Scientist: One target arginine stands out at this site, sitting among hydrophobic residues and hydrogen-bonding to the binder's backbone. The target is a short chain dehydrogenase from Hypocreomycetidae, and the design is a 75-residue minibinder.

Target sequence: MENTSGDLQLQFDGRVAAITGGAQGMGREHAILLGKRGARIVVNDLDGEGAESTAEAIRVAGGEAVVVHGSIAQKEVAQTVVEVAIATWGRIDIVINNAGIEIKKPFLDFTDEDFSRMMAVHVWGSWMLTQLAWPHMRKQKYGRVLMVLSATIAGMPGYAAYTVAKGALFGLGRTLAVEGQADGITVNMFGPFANTAMARQIDAR

Starting binder: MILAERELNDKYVVFFVETDEGRQAYIVRKEDREEVRRNRGEDGEVLKRLSSKVKLSKEEKTEFRDIVIELALKF

Predicted complex (target, then binder):
């Protein structure tokens, strides 16, 4: 009988993952974790040196990684992320939409540009990358999409534009979870760990 | 419904569950594992009560986060 819980680390051998915002922070940590679990990683970030540092950490751990330098807010970059995954490994199985920026201001101090930048990086970038990966996931009958949310979505002073962007990702993720079900595509949302020992993941089924 | 169970260490176990509210990860003490199983992971009030008894070190919080990400990408 195969052990199905608690006794072995989960493995991602044979899976190809694209991770945005992978130069540092949670994106870097998730990229390295998945690489250690056998996934092959496309690391995207606007910080090319940081993304290469992440890719090198994966290679040192025995994994495979490639870098796509550029802002995920640009469609050309999102196209390249998917194209590189396909050209290098023939598939794209996992998309982690982690790229983002934070702008903290009193509500009245936000400029139109602040809002537009938040929407472009968080929402448009995630939309484009996921949409470009989706036909491949459907053909494969396998896909995993993760929308990285934040605890600030519950309301925190100064985070109006960030909260709007994360709320949009929540709505997108819920709809795509329903749409992907028949094709073996799941879409989950990940928020930061809470001190009550609960990590909330919201599946929009 | 319990989608997966994953031991964190000798003290704690992570449950990945699907409830009326969606998919969630809870960490409970190993001594409470059977109560979660009898409940089939379907009673959010039980899950919240049992998880409120857990206090994690900084290292354990990182381990819990890593487990949750792996589970979220498997299911």
């Amino acid at each position: 009988m195969e052990n199905t819980s608690g006794d072995l680390q989960l493995q991602f051998d044979g899976r190809v993952a694209a991770i945005t915002g992978g130069a540092q922070g949670m994106g870097r940590e998730h990229a390295i974790l998945l690489g250690k679990r056998g996934a092959r990683i496309v690391v995207n970030d606007l910080d090319g040196e940081g993304a290469e540092s992440t890719a090198e950490a994966i290679r040192v751990a025995g994994g495979e990684a490639v870098v796509v330098h550029g802002s995920i807010a640009q469609k050309e970059v999102a196209q390249t992320v998917v194209e590189v995954a396909i050209a290098t490994w023939g598939r794209i199985d996992i998309v982690i939409n982690n790229a983002g920026i934070e702008i903290k201001k009193p509500f009245l101090d936000f400029t139109d540009e602040d809002f537009s930048r938040m929407m472009a990086v968080h929402v448009w970038g995630s939309w484009m990358l996921t949409q470009l990966a989706w036909p491949h996931m459907r053909k494969q009958k396998y896909g995993r999409v993760l929308m990285v949310l934040s605890a600030t979505i519950a309301g925190m002073p100064g985070y109006a534009a960030y909260t709007v962007a994360k709320g949009a990702l929540f709505g997108l993720g819920r709809t795509l979870a329903v749409e992907g079900q028949a094709d073996g595509i799941t879409v989950n949302m990940f928020g930061p760990f809470a001190n009550t020992a609960m990590a909330r993941q919201i599946d929009a089924r | 419904m319990i989608l997966a169970e994953r031991e964190l260490n000798d003290k704690y176990v992570v449950f990945f569950v699907e409830t009326d509210e969606g998919r969630q990860a809870y960490i409970v003490r190993k001594e409470d594992r059977e109560e979660v199983r009898r409940n089939r992971g379907e009673d959010g009030e039980v899950l919240k009560r049992l998880s409120s008894k857990v206090k994690l070190s900084k290292e354990e919080k990182t381990e819990f986060r890593d487990i949750v990400i792996e589970l979220a990408l498997k299911f």

Colleague: Structures and outcomes here are all computed, so the verdicts describe predicted interface quality, with no experiment behind them. At the start, the binder's third helix makes most of the contact.

Scientist: What do Glu70Lys and Leu73Lys do in that helix?

Colleague: The mutant is expected to be a far weaker binder. Glu70 had a salt bridge to the target's Arg37, and Leu73 nestled among target Phe12, Leu34, Ile94 and Leu146. Now the binder cannot be placed reliably. Repulsion from Arg37 or charge in a hydrophobic pocket could be responsible.

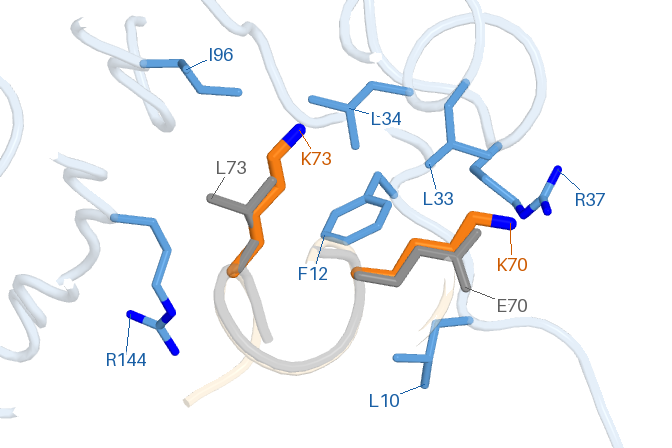
Glu70Lys and Leu73Lys overlaid on the earlier pose near target Phe12, Leu34 and Arg37, with old side chains gray, new ones orange and target residues blue. The close-ups each come from a single predicted structure, whose polar contacts are dashed; the text counts only contacts that most of the models share.

Scientist: And Arg23Met, Gln24Met and Ala25Gly, in the third strand?

Colleague: The modelled interface is about as good as before, so the starting design stays. All three original residues only grazed the target. Met23 now rests against target Asn188, while the other two make no lasting contact. This strand seems peripheral.

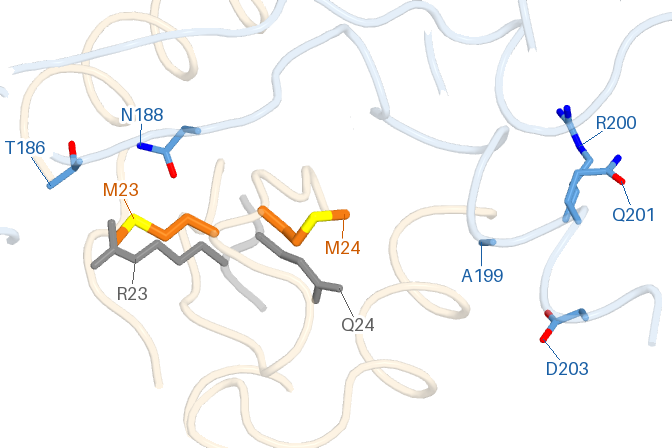
Arg23Met and Gln24Met, with target Thr186, Asn188 and Ala199.

Scientist: What about Asp66Asn, in the third helix?

Colleague: Predicted binding is essentially unchanged, and the mutation is not kept. Either side chain lies against the target's Leu33, suggesting that the negative charge here matters little.

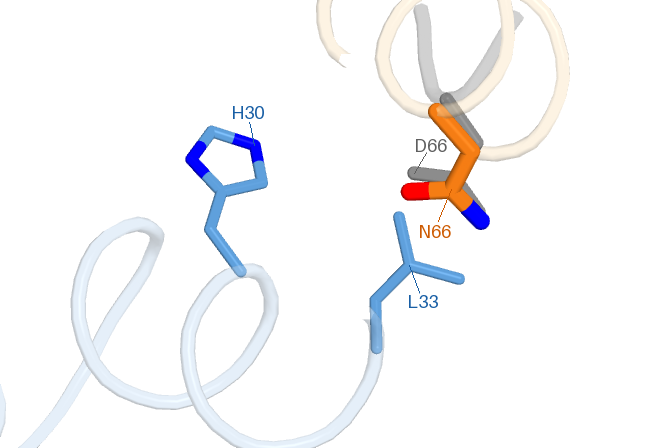
Asp66Asn beside target His30 and Leu33.

Scientist: Suppose Phe16Leu in the second strand comes with Leu71Pro in the third helix.

Colleague: The modelled interface deteriorates sharply. Phe16 had no stable target contact, Leu71 touched target Leu10, and the mutant finds no convincing placement. Proline may break the helix, since it cannot donate a backbone hydrogen bond, though replacing Phe16 could also disturb the fold.

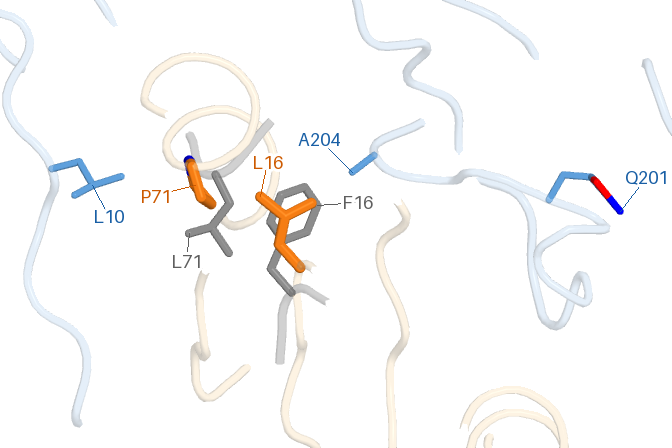
Leu71Pro and Phe16Leu, with target Leu10, Gln201 and Ala204.

Scientist: How about Ser51Gln, in the second helix, with Asp66His?

Colleague: This is expected to be a stronger binder, and it becomes the best design so far. Ser51 only brushed target Thr196, whereas Gln51 settles against Met198. His66 keeps the contact with target Leu33 and adds packing and a hydrogen bond to Glu29. Longer reach may help at either position, but the pose shifts too, and neither mutation can take the credit alone.

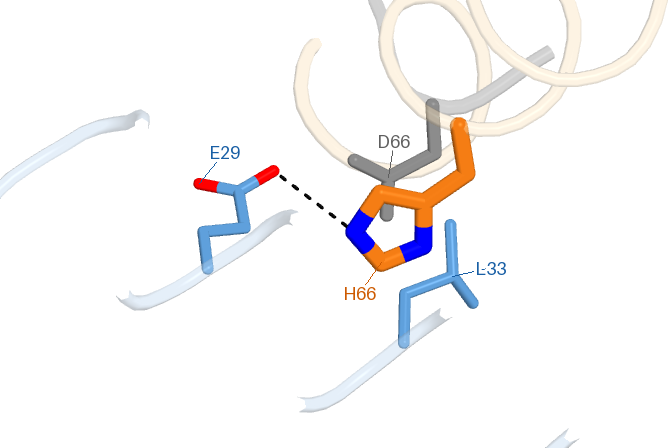
Asp66His beside target Glu29 and Leu33.

Scientist: From there, what do Glu70Asn and Lys74Leu do?

Colleague: The modelled interface deteriorates. Asn70 trades the salt bridge with target Arg37 for a hydrogen bond and stops packing against Arg37 and Leu10. Leu74 reaches target Leu10, but the backbone hydrogen bond from Lys74 to target Arg144 is gone. Either loss could matter.

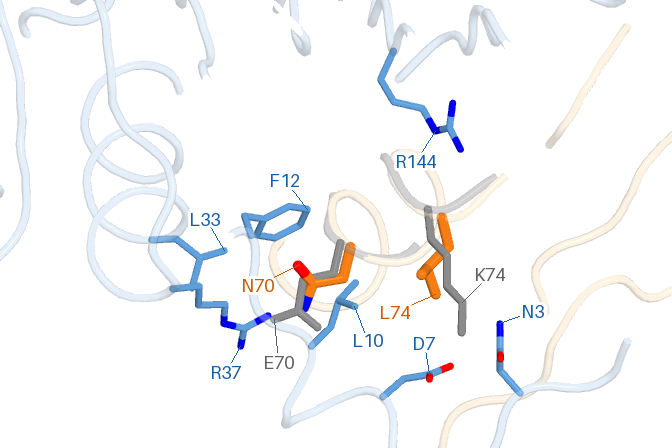
Glu70Asn and Lys74Leu near target Leu10, Arg37 and Arg144.

Scientist: And Lys55Arg, in a loop, with Glu70His?

Colleague: That mutant is expected to be a weaker binder. Position 55 only skims the target with either side chain. His70 still touches target Leu10 but loses Arg37, and in the shifted pose the binder's His66 leaves target Glu29. A looser hold on that target helix is a plausible cause.

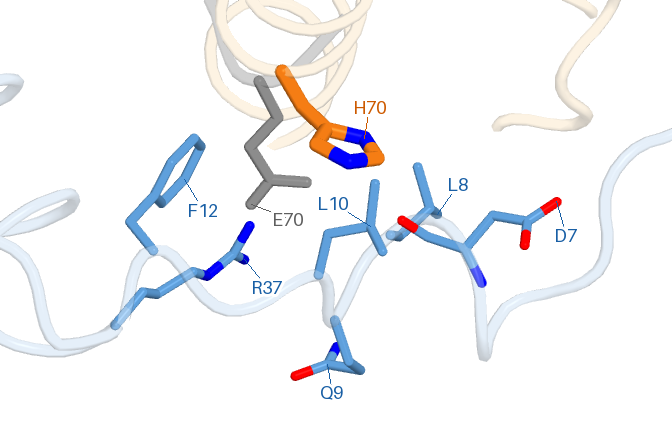
Glu70His near target Leu10, Phe12 and Arg37.

Scientist: What happens with Arg6Thr in the first strand, Glu21Ile in a loop and Ile69Asn in the third helix?

Colleague: The modelled interface deteriorates badly. Ile69 lay against target His30, Leu146 and Phe190, and Asn69 retains only His30. Thr6 gives up the arginine's contacts with target Asp7, Leu8 and Gln9. Ile21 does gain a backbone hydrogen bond to target Arg174. A polar amide probably suits the hydrophobic patch poorly, though the other mutations may contribute.

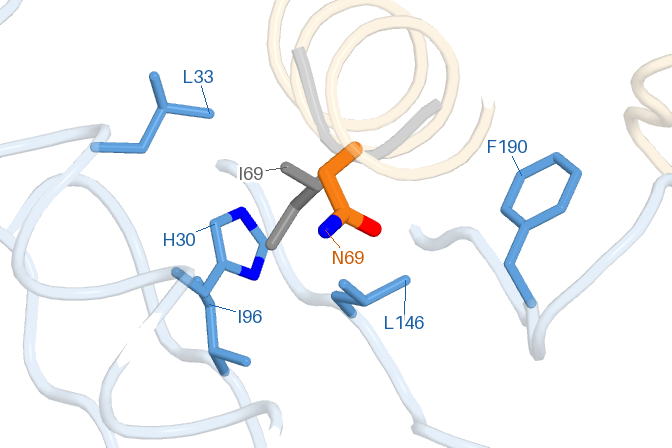
Ile69Asn among target His30, Leu146 and Phe190.

Scientist: What about Leu73Gln on its own?

Colleague: A much weaker binder is expected. Leu73 fitted against target Phe12, Leu34 and Leu146, and with glutamine there is no dependable pose. Burying an amide without hydrogen-bond partners is costly, so this pocket appears to reject even an uncharged polar group.

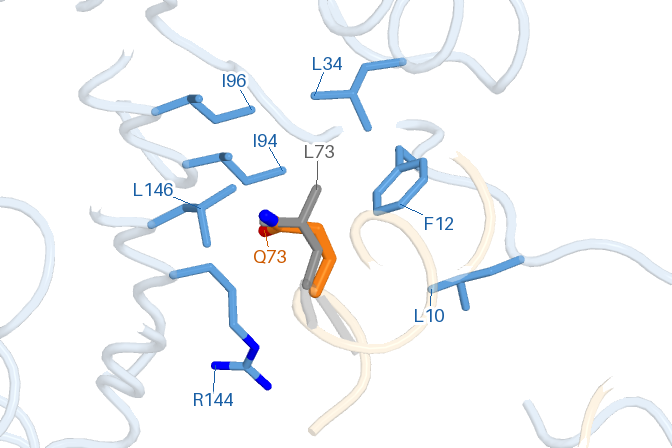
Leu73Gln among target Phe12, Leu34, Ile94 and Leu146.

Scientist: Take Phe64Ile, Arg65Lys and Glu70Pro, all in the third helix.

Colleague: Together they make the modelled interface deteriorate. Ile64 loses the ring's contact with target Met198. Lys65 lies against target Met26 and Phe190 but lacks the arginine's salt bridge to Glu29. Pro70 touches target Leu10, Phe12 and Leu33, yet loses Arg37 and may strain the helix. The added packing apparently fails to compensate.

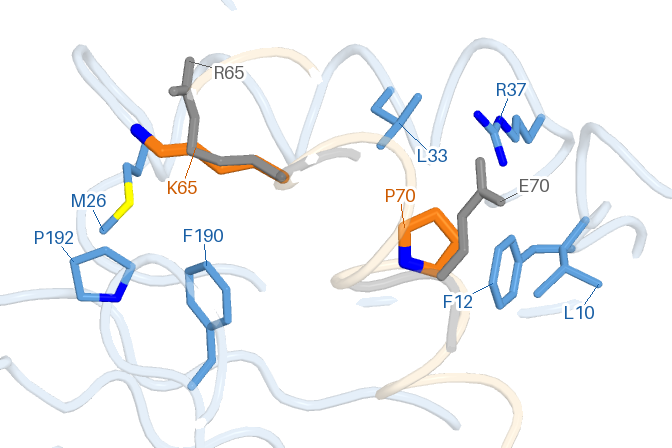
Glu70Pro and Arg65Lys, with target Phe12, Met26, Arg37 and Phe190.

Scientist: And Arg65Glu with Leu73Met?

Colleague: The prediction is a weaker binder. Glu65 cannot form the salt bridge with target Glu29, and instead meets Met26, Pro192 and the backbone of Phe193. The binder's His66 also loses Glu29. Met73 keeps target Phe12 and the backbone bond to Arg144, but exchanges Leu34 and Leu146 for packing on Ile94 and Arg144. Charge reversal, a different pocket fit or both could explain it.

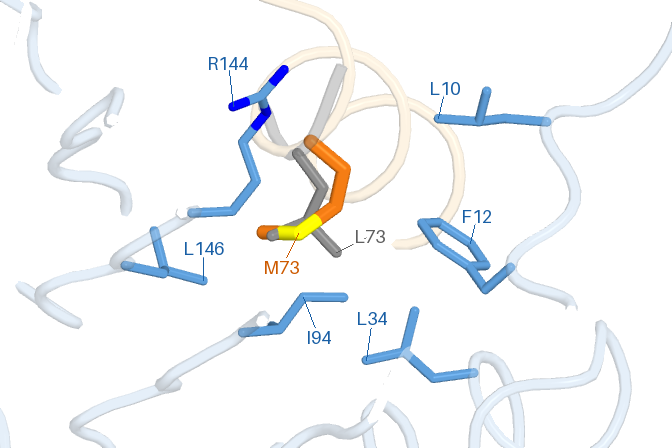
Leu73Met near target Phe12, Ile94 and Arg144.

Scientist: What do Glu5Arg and Arg6Lys, in the first strand, do alongside Ile69Phe?

Colleague: The modelled interface improves, and all three join the best design so far. Phe69 keeps target His30, Leu146 and Phe190 and extends to Leu33, Leu34 and Ile96. Lys6 forms a salt bridge with target Asp7, which the arginine packed against, and touches Leu10. Position 5 goes from no lasting contact to grazing target Leu8. Fuller packing by the ring is an attractive explanation, though this mutant does not isolate it.

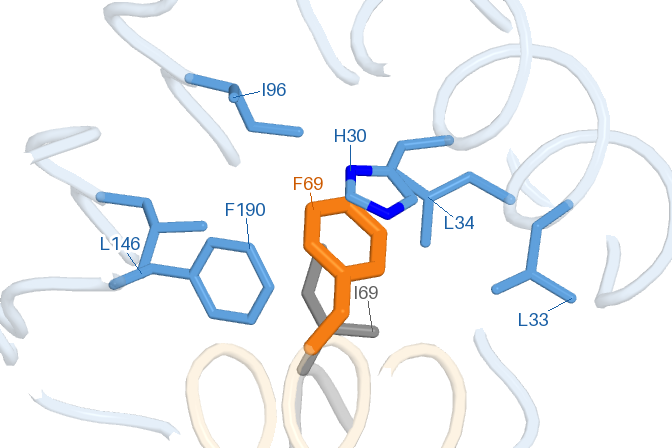
Ile69Phe among target His30, Leu33, Leu34, Ile96, Leu146 and Phe190.

Scientist: Then how do His66Asp and Phe69Val fare?

Colleague: This mutant is expected to be a weaker binder. Asp66 retains target Leu33 but loses the packing and hydrogen bond with Glu29. Val69 reaches only target His30 and Phe190, letting go of Leu33, Leu34, Ile96 and Leu146. Both side chains may simply be too short for this surface.

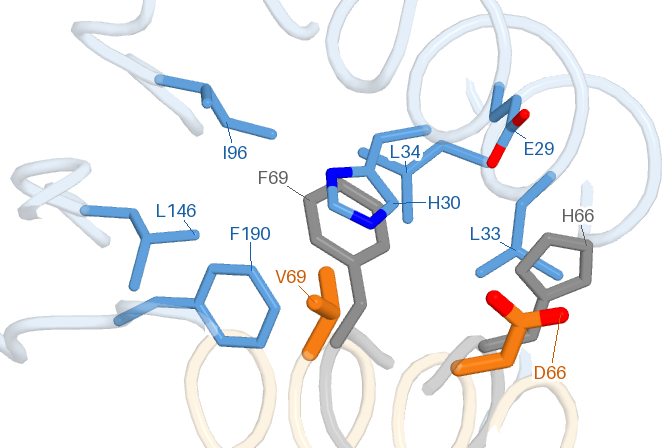
Phe69Val and His66Asp, with target Glu29, His30, Leu33 and Phe190.

Scientist: What about Phe75Asp, at the binder's C-terminus?

Colleague: The modelled interface deteriorates severely. Phe75 made a backbone hydrogen bond to target Thr186, while Asp75 merely grazes Arg144. Elsewhere, the binder's Lys6 loses target Asp7 and Leu10. Aspartate has the same backbone, so the contacts explain this only partly; the aromatic side chain may help position the tail.

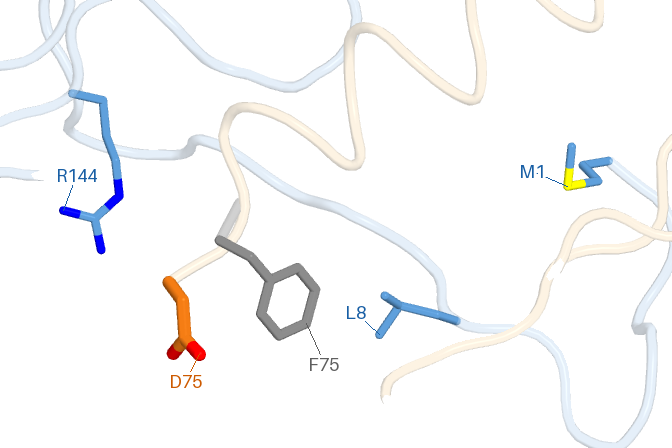
Phe75Asp near target Met1, Leu8 and Arg144.

Scientist: And Glu70Leu alone?

Colleague: It is expected to be a stronger binder and becomes the best design so far. Leu70 keeps the glutamate's contacts with target Leu10, Phe12 and Leu33, and rests against Arg37 without a salt bridge. That bridge is therefore dispensable. Leucine probably suits these mostly hydrophobic neighbours while favoring a helix, a combination that lysine, asparagine, histidine and proline do not offer.

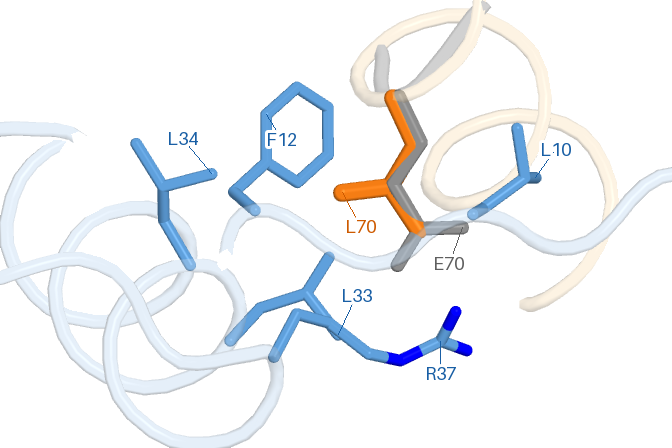
Glu70Leu among target Leu10, Phe12, Leu33 and Arg37.

Scientist: What follows from Lys6Thr, Ala25Leu and, in the third helix, Lys58Asp?

Colleague: The modelled interface deteriorates. Thr6 still touches target Leu10 but loses the salt bridge to Asp7 and the hydrogen bond to the backbone of Leu8. Leu25 meets target Ile202, where alanine only brushed Met198, and position 58 has no stable contact either way. The losses at position 6 seem the likeliest cause, although the pose also moves.

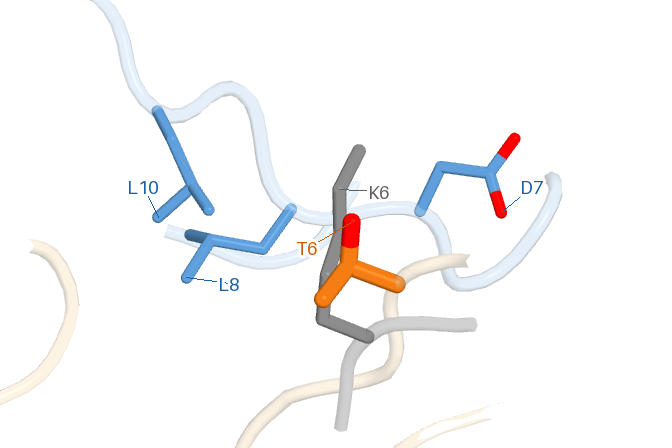
Lys6Thr beside target Asp7, Leu8 and Leu10.

Scientist: Which design comes out best overall?

Colleague: The one carrying Glu5Arg, Arg6Lys, Ser51Gln, Asp66His, Ile69Phe and Glu70Leu. It is expected to be a far stronger binder than the starting design, and its interface is predicted with confidence.

Final binder: MILARKELNDKYVVFFVETDEGRQAYIVRKEDREEVRRNRGEDGEVLKRLQSKVKLSKEEKTEFRHIVFLLALKF

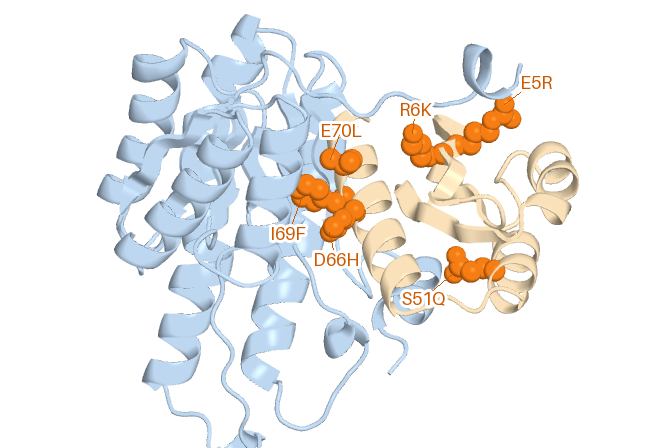
The whole final complex, with the target pale blue, the binder pale orange and side chains that differ from the start as orange spheres.

Scientist: So what does this target want from a binder?

Colleague: The predictions favor a helix with large hydrophobic side chains at its interface: phenylalanine at 69 against target His30, Ile96, Leu146 and Phe190, leucine at 70 against target Leu10, Phe12 and Leu33, and leucine at 73 in the target pocket around Phe12, Leu34 and Leu146. They also favor keeping Phe75, with the binder's C-terminal backbone hydrogen-bonded to target Arg144, Thr186 and Asn188. Single mutations support the choices at 70, 73 and 75; the other preferences rest on combined ones.

Around that core, they favor long polar side chains that reach acidic partners: Lys6 for target Asp7, and Arg65 and His66 for target Glu29. They argue against polar or charged residues at 73, small or polar ones at 69, aspartate at 75, threonine at 6, charge reversal at 65 and proline in the binding helix.